Antibody substitutions against an archaeal HIT family protein

The target is a HIT (histidine triad) family protein from Archaea: MNEKECIFCKIAAKEIPANVVYEDSKVMAFLDIQPANKGHVLVIPKTHYTTLSEIPDTLLAEIAKVIKKVSKAVLKVTKNRAFNIVQSNGKTAGQIVMHAHFHIIPRFEDDGLSLGRLNRLPYKYEQGEDKKLMKEIRKAMME

Its site is mostly a loop between a helix and a strand. The binder is an antibody Fv, starting as: VH: QVQLVQSGAEVKKPGASVKVSCKAFGYTLTSYVIHWVRQAPGQGLEWVGWILPKLDLTNYAQKFQGRVTMTRDTSISTAYMELSRLRSDDTAVYYCARGEEGVSGLGIWGQGTMVTVSS VL: DIQMTQSPSSVSASVGDRVTIACRASESIFSSVNWYQQRPGKAPQLLIYAASTLASGVPSRFSGSGSGTDFTLTINSLQPEDFATYYCQQGVSASYTFGGGTKLEIK

Here is the predicted structure of the unmutated complex.
Amino acid sequence: MNEKECIFCKIAAKEIPANVVYEDSKVMAFLDIQPANKGHVLVIPKTHYTTLSEIPDTLLAEIAKVIKKVSKAVLKVTKNRAFNIVQSNGKTAGQIVMHAHFHIIPRFEDDGLSLGRLNRLPYKYEQGEDKKLMKEIRKAMME
Amino acid sequence: QVQLVQSGAEVKKPGASVKVSCKAFGYTLTSYVIHWVRQAPGQGLEWVGWILPKLDLTNYAQKFQGRVTMTRDTSISTAYMELSRLRSDDTAVYYCARGEEGVSGLGIWGQGTMVTVSS
Amino acid sequence: DIQMTQSPSSVSASVGDRVTIACRASESIFSSVNWYQQRPGKAPQLLIYAASTLASGVPSRFSGSGSGTDFTLTINSLQPEDFATYYCQQGVSASYTFGGGTKLEIK
Repeated sequence: MNEKECIFCKIAAKEIPANVVYEDSKVMAFLDIQPANKGHVLVIPKTHYTTLSEIPDTLLAEIAKVIKKVSKAVLKVTKNRAFNIVQSNGKTAGQIVMHAHFHIIPRFEDDGLSLGRLNRLPYKYEQGEDKKLMKEIRKAMME
Repeated sequence: QVQLVQSGAEVKKPGASVKVSCKAFGYTLTSYVIHWVRQAPGQGLEWVGWILPKLDLTNYAQKFQGRVTMTRDTSISTAYMELSRLRSDDTAVYYCARGEEGVSGLGIWGQGTMVTVSS
Repeated sequence: DIQMTQSPSSVSASVGDRVTIACRASESIFSSVNWYQQRPGKAPQLLIYAASTLASGVPSRFSGSGSGTDFTLTINSLQPEDFATYYCQQGVSASYTFGGGTKLEIK
């Protein structure tokens, strides 16, 4: 998928209308057109990056600050304290639009959302598997 | 080469419906939002709504909720606006319009379709 | 809806004059304002987008400025072809709003 066919690139360029709640030169936040709950916002980089790992570190830090600022404003308006931040990377993880986007989803008592994703037992490690995995991850961090 | 060509003028009685077409040339219809904007004689521009043909998503001005329907037929590269329960104050030129790559305004306009509502 | 108030509603000016048209939004729209020119009997044409960026082919005598709620369109050294009606439009929300228009007439 290229930038010319990306819905979120078009929103960032104002080719597709959106209800914008925050905008600077690199980041935009706007209401989800099919919201999970009242106040559901998307935060995106204006530049096309498919997944979290493709976003430059300095831009990712700025996105995190925007998420914090926007979530505080949303919760003030929706008069609640609970929310989820959701960001999916890859089709298997449920990413549908291949432009990195961060959901801010206000949560309400009995709202019927199943973002916990645990309708099954936790993954169960074999004996020693977790310790081996920990060491492999630590080794990969040094590269 | 990008062009929006609209259907011809319509004369309708109050209470009827009108369906205006907007055929896209020189680009893929699904790639851009189509806006509809009307202008009563001697009056200003009034935004009616938009359709995103790729996802069949629409958004209408509150004034037109319940009376307007925007559709598309991607096989013939055509968008439509239908306005029902017409009144004399719906008499206007109706434009379809779209944006351009990297441009936040409406740079490409159809020629307009005059809809006259009179008894 | 976000209301866009244009002033003046009409203006008479001479060729060579400087003309300024104002547009005020009922709430902050950042820099998400577009300006259109409409000549009699024609469809509107995009003139300026994002408050200050000229659309392709638009002469440099046109300029736009402002942010937040107050925006202006300026025509330096008015030409005969600039005789038209001008509209501002907010693009900050998914539901667009046009200003009421400013008719520019040659004195």

The site comprises target Lys10 and Ala13 in the helix, Lys14 through Val20 in the loop, Val21 through Glu23 in the strand, and Ile33 in another loop. Numbering is sequential along each chain, and binder residues are marked heavy or light. All structures here are computed models, and the outcomes are predictions rather than measurements. Each design modifies the baseline, the best design so far.

1. What is the predicted effect on binding of changing heavy glutamate 101 to aspartate, glycine 102 to glutamate and serine 104 to aspartate? Result: Strongly negative. The original residues touch target Lys4, Glu15 and Lys14, respectively, but the variant has no reliable pose. Added negative charge near target Glu15 may contribute, though no substitution is isolated.

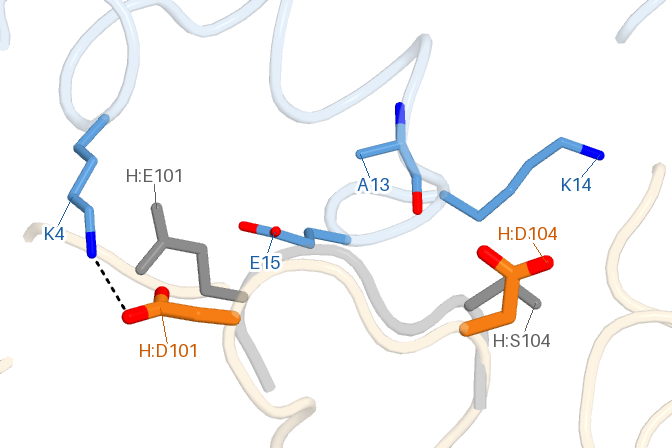
Heavy glutamate 101 and serine 104 to aspartate, with target Lys4, Lys14 and Glu15 (old side chains gray, new orange, target blue). Dashes in these pictures mark polar contacts in a single prediction; a bond that most other predictions lack is treated as absent in the text.

2. If we change heavy glutamate 101 to proline, do we lose affinity? Result: Yes, predicted affinity falls sharply. Heavy Glu101, in CDR-H3, rests against target Lys4. Proline removes the charge and restricts the backbone, which this baseline may be unable to absorb, but the modeled complex is too uncertain to tell.

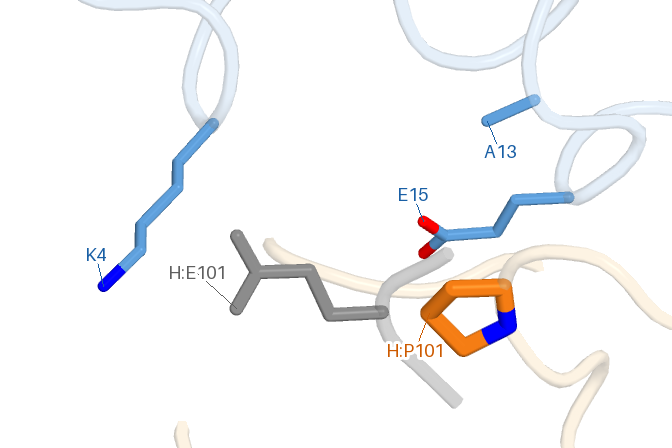
Heavy glutamate 101 to proline, with target Lys4, Ala13 and Glu15.

3. How would heavy valine 33 to threonine change engagement with the target? Result: It greatly weakens modeled engagement. Heavy Val33, in CDR-H1, lies against target Ile16 and Pro17. The variant cannot be placed reliably, but threonine is similar in shape, suggesting that its hydroxyl suits this nonpolar patch poorly.

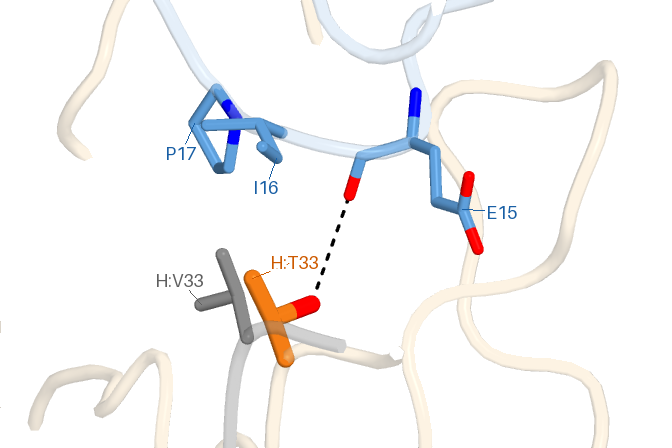
Heavy valine 33 to threonine, with target Ile16 and Pro17.

4. Is the light serine 32 to aspartate variant predicted to be the better binder? Result: No, it is predicted comparable, and the baseline stays. In CDR-L1, a hydrogen bond to target Lys14 becomes a salt bridge. The new carboxylate also sits near target Glu23, so repulsion may cancel the gain.

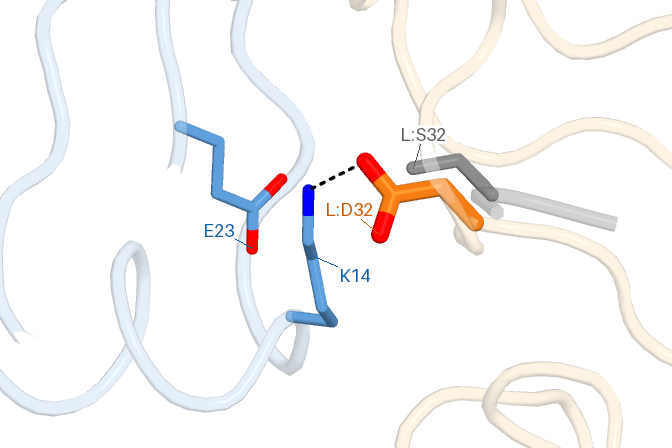
Light serine 32 to aspartate, with target Lys14 and Glu23.

5. Would I regret ordering heavy tyrosine 32 to alanine, glutamate 101 to tyrosine and serine 104 to glutamate? Result: Probably; predicted binding gets worse. In the baseline, these residues graze target Glu15 and contact target Lys4 and Lys14, respectively. Their replacements have no dependable placement, leaving the cause unresolved.

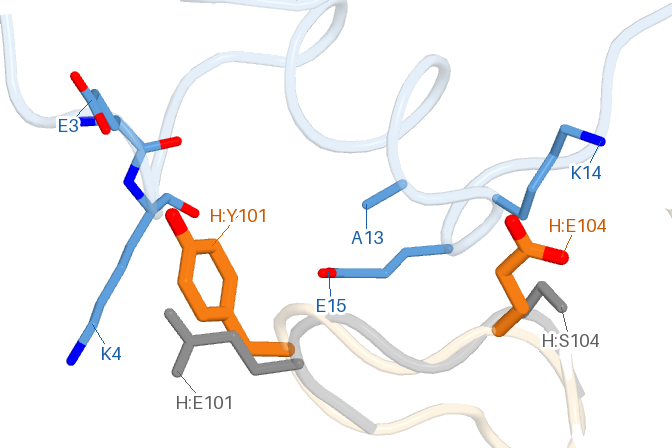
Heavy glutamate 101 to tyrosine and serine 104 to glutamate, with target Lys4, Lys14 and Glu15.

6. What is the computed effect on binding of heavy valine 33 to methionine, heavy glutamate 100 to arginine and light valine 92 to methionine? Result: Strongly negative. Heavy Glu100 only brushes target Glu15, whereas heavy Val33 meets target Ile16 and Pro17, and light Val92 pairs backbones with target Val20. Longer methionines might crowd these close contacts, although no trustworthy pose emerges.

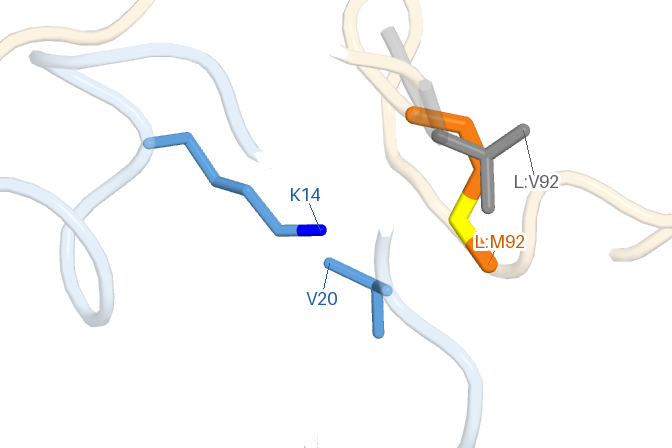
Light valine 92 to methionine, with target Lys14 and Val20.

7. If we change heavy glutamate 100 to arginine, glycine 102 to glutamine and serine 104 to valine, do we lose affinity? Result: Yes, expected affinity drops steeply. The heavy Gly102 backbone normally hydrogen-bonds to target Glu15, while heavy Ser104 touches target Lys14. Three larger side chains may distort CDR-H3, but their contacts are uncertain.

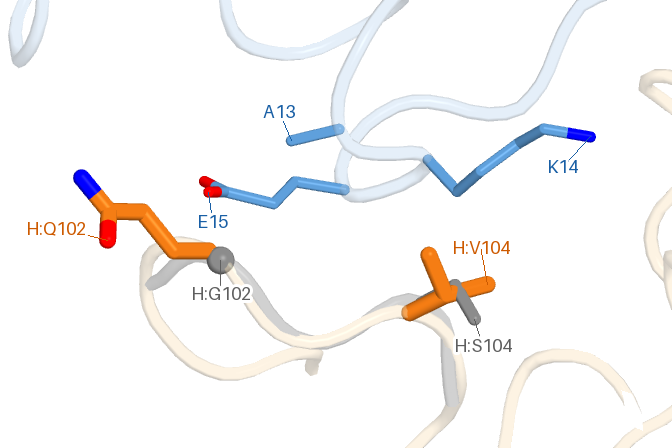
Heavy serine 104 to valine and glycine 102 to glutamine, overlaid on the baseline pose, with target Ala13, Lys14 and Glu15.

8. How would heavy glycine 99 to asparagine change engagement? Result: It strengthens predicted engagement, and this design becomes the baseline. Glycine makes no consistent target contact here. Asparagine reaches from CDR-H3 to lie against target Glu15 and hydrogen-bond to it, plausibly giving that acidic residue a neutral polar partner.

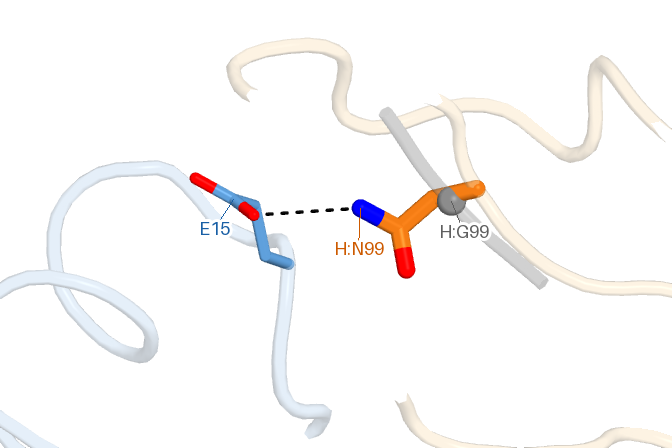
Heavy glycine 99 to asparagine, with target Glu15.

9. Is the light glycine 91 to aspartate variant predicted to be the better binder? Result: Yes, predicted far better, and it becomes the baseline. Glycine hardly reaches target Lys14, whereas this CDR-L3 aspartate adds packing, a backbone hydrogen bond and a salt bridge with it. Charge pairing likely helps, as may shifts elsewhere: heavy Tyr32 now meets target Glu15, light Phe30 meets target Val21, and heavy Asn99 moves its hydrogen bond from target Glu15 to the target Lys14 backbone.

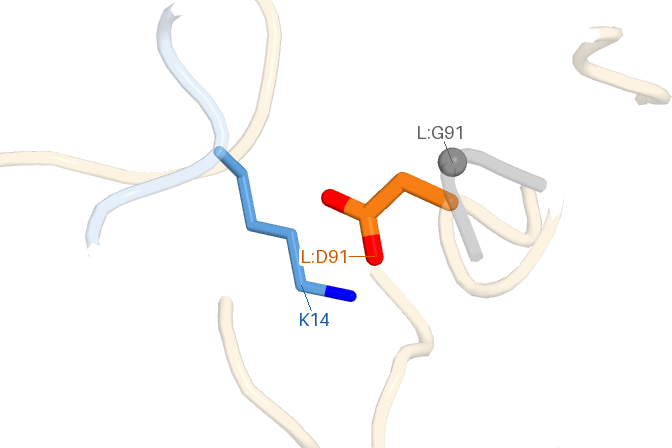
Light glycine 91 to aspartate, with target Lys14.

10. Would I regret ordering heavy serine 31 to lysine, heavy valine 33 to isoleucine and light phenylalanine 30 to isoleucine? Result: Probably; predicted binding gets much worse. Heavy Ser31 makes a backbone hydrogen bond with target Lys10, and light Phe30 covers target Val21, Tyr22 and Glu23. Without a reliable new pose, repulsion between lysines, crowding at heavy position 33 and loss of the ring all remain possible causes.

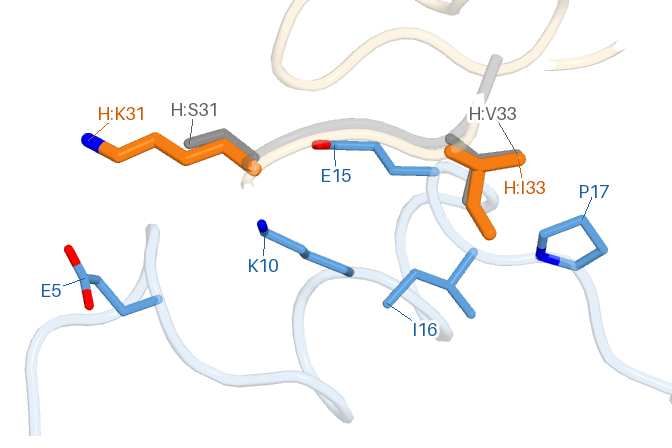
Heavy valine 33 to isoleucine and serine 31 to lysine, with target Lys10, Ile16 and Pro17.

11. What is the predicted effect of heavy leucine 52 to phenylalanine on binding? Result: Neutral. The baseline, which stays, has no steady contact from this CDR-H2 leucine. The ring reaches target Ile7 and Ile16, yet that extra nonpolar contact brings no evident benefit.

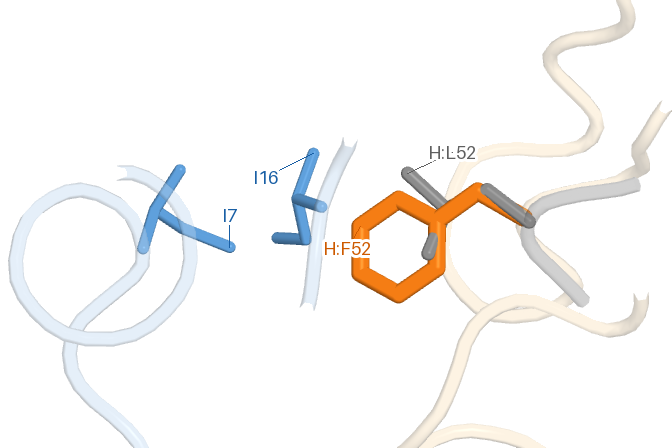
Heavy leucine 52 to phenylalanine, with target Ile7 and Ile16.

12. If we change heavy tyrosine 32 and glycine 102 to asparagine, and light aspartate 91 to tyrosine, do we lose affinity? Result: Yes, computed affinity falls. Light Tyr91 still touches target Lys14 but cannot form the salt bridge. Heavy Asn32 only skims target Glu15, while heavy Asn102 keeps the backbone hydrogen bond to it. Elsewhere, heavy Ser31 and Asn99 lose hydrogen bonds, although heavy Ser31 and Leu52 gain packing. The missing salt bridge is one plausible cause among several.

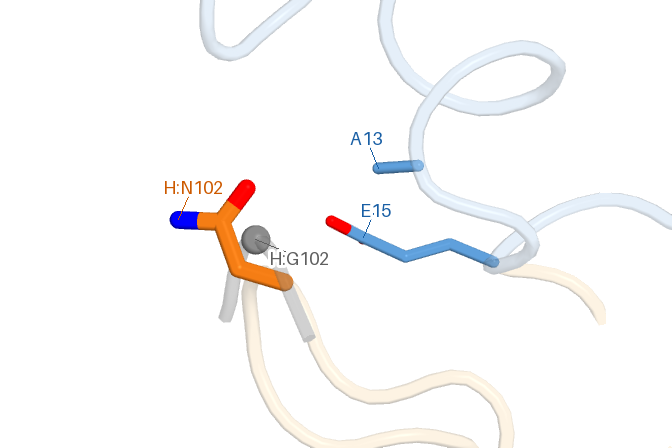
Heavy glycine 102 to asparagine, with target Ala13 and Glu15.

13. How would heavy serine 31 to aspartate change engagement? Result: It leaves modeled engagement about the same, so the baseline stands. Both residues make the backbone hydrogen bond with target Lys10. No salt bridge appears, which may explain why the added charge achieves little.

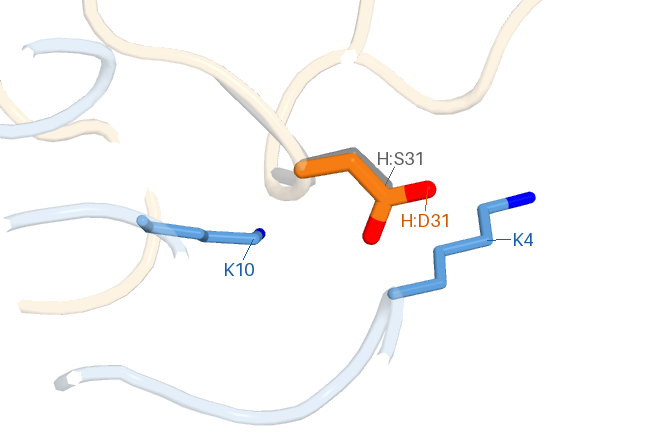
Heavy serine 31 to aspartate, with target Lys4 and Lys10.

14. Is a design with heavy serine 104 to threonine, light aspartate 91 to threonine and light valine 92 to tyrosine predicted to bind better? Result: No, predicted far worse. Both threonines replace residues touching target Lys14, including its salt-bridge partner, and bulky tyrosine might disturb backbone pairing with target Val20. The variant's uncertain pose confirms neither explanation.

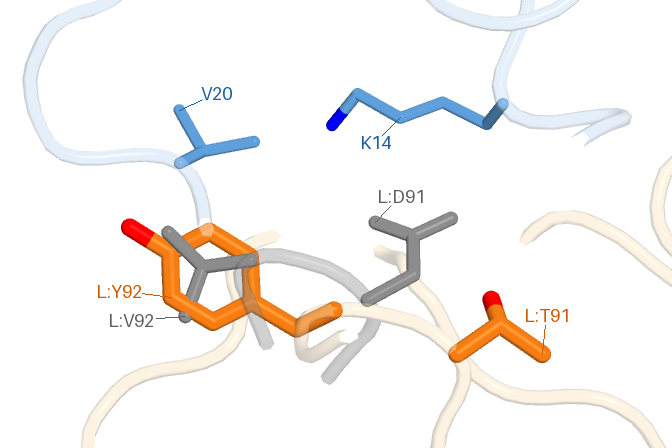
Light valine 92 to tyrosine and aspartate 91 to threonine, with target Lys14 and Val20.

15. Would I regret ordering heavy glutamate 101 to proline, heavy serine 104 to alanine and light phenylalanine 30 to tyrosine? Result: No, predicted binding improves, and all three are kept. Light Tyr30 preserves the ring's contacts and adds a hydrogen bond to the target Val21 backbone. Heavy Ala104 still touches target Lys14, while heavy Pro101 gives up a salt bridge with target Lys4 and only grazes target Glu15. Proline alone fares badly in design 2, so the other contacts now present may compensate, but no single substitution can take credit.

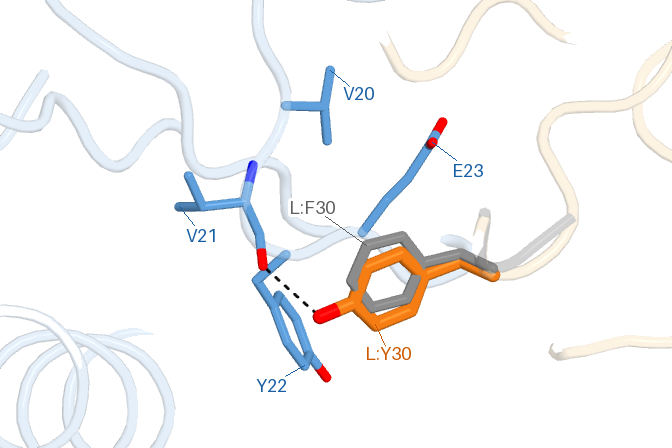
Light phenylalanine 30 to tyrosine, with target Val21, Tyr22 and Glu23.

Design 15 is best overall, with a confidently modeled interface and far better predicted binding than the start. It carries heavy Asn99, Pro101 and Ala104, and light Tyr30 and Asp91: VH: QVQLVQSGAEVKKPGASVKVSCKAFGYTLTSYVIHWVRQAPGQGLEWVGWILPKLDLTNYAQKFQGRVTMTRDTSISTAYMELSRLRSDDTAVYYCARNEPGVAGLGIWGQGTMVTVSS VL: DIQMTQSPSSVSASVGDRVTIACRASESIYSSVNWYQQRPGKAPQLLIYAASTLASGVPSRFSGSGSGTDFTLTINSLQPEDFATYYCQQDVSASYTFGGGTKLEIK

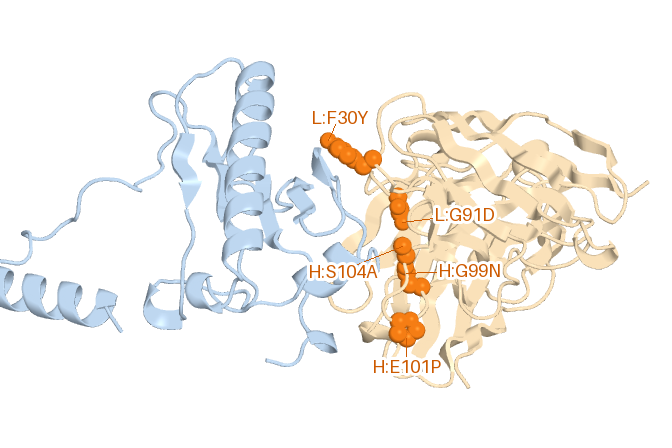
The final complex, with the target pale blue, the binder pale orange and side chains that differ from the start as orange spheres.

The predictions favor surrounding target Lys14 and Glu15, with aspartate at light 91 for a salt bridge, asparagine at heavy 99 for hydrogen bonding, and probably a small residue at heavy 104. They favor compact, nonpolar valine at heavy 33 against target Ile16 and Pro17 and, less certainly, tyrosine at light 30 along the strand. The best design also retains heavy Trp50 and light Tyr96 around target Pro17, and backbone hydrogen bonds from heavy Gly102, light Val92 and light Ala94.

The predictions argue against threonine at heavy 33 and, from combined substitutions only, against enlarging heavy 33, heavy 102, heavy 104 or light 92, or removing the charge at light 91. Aspartate at light 32 or heavy 31, and phenylalanine at heavy 52, offer no clear predicted gain.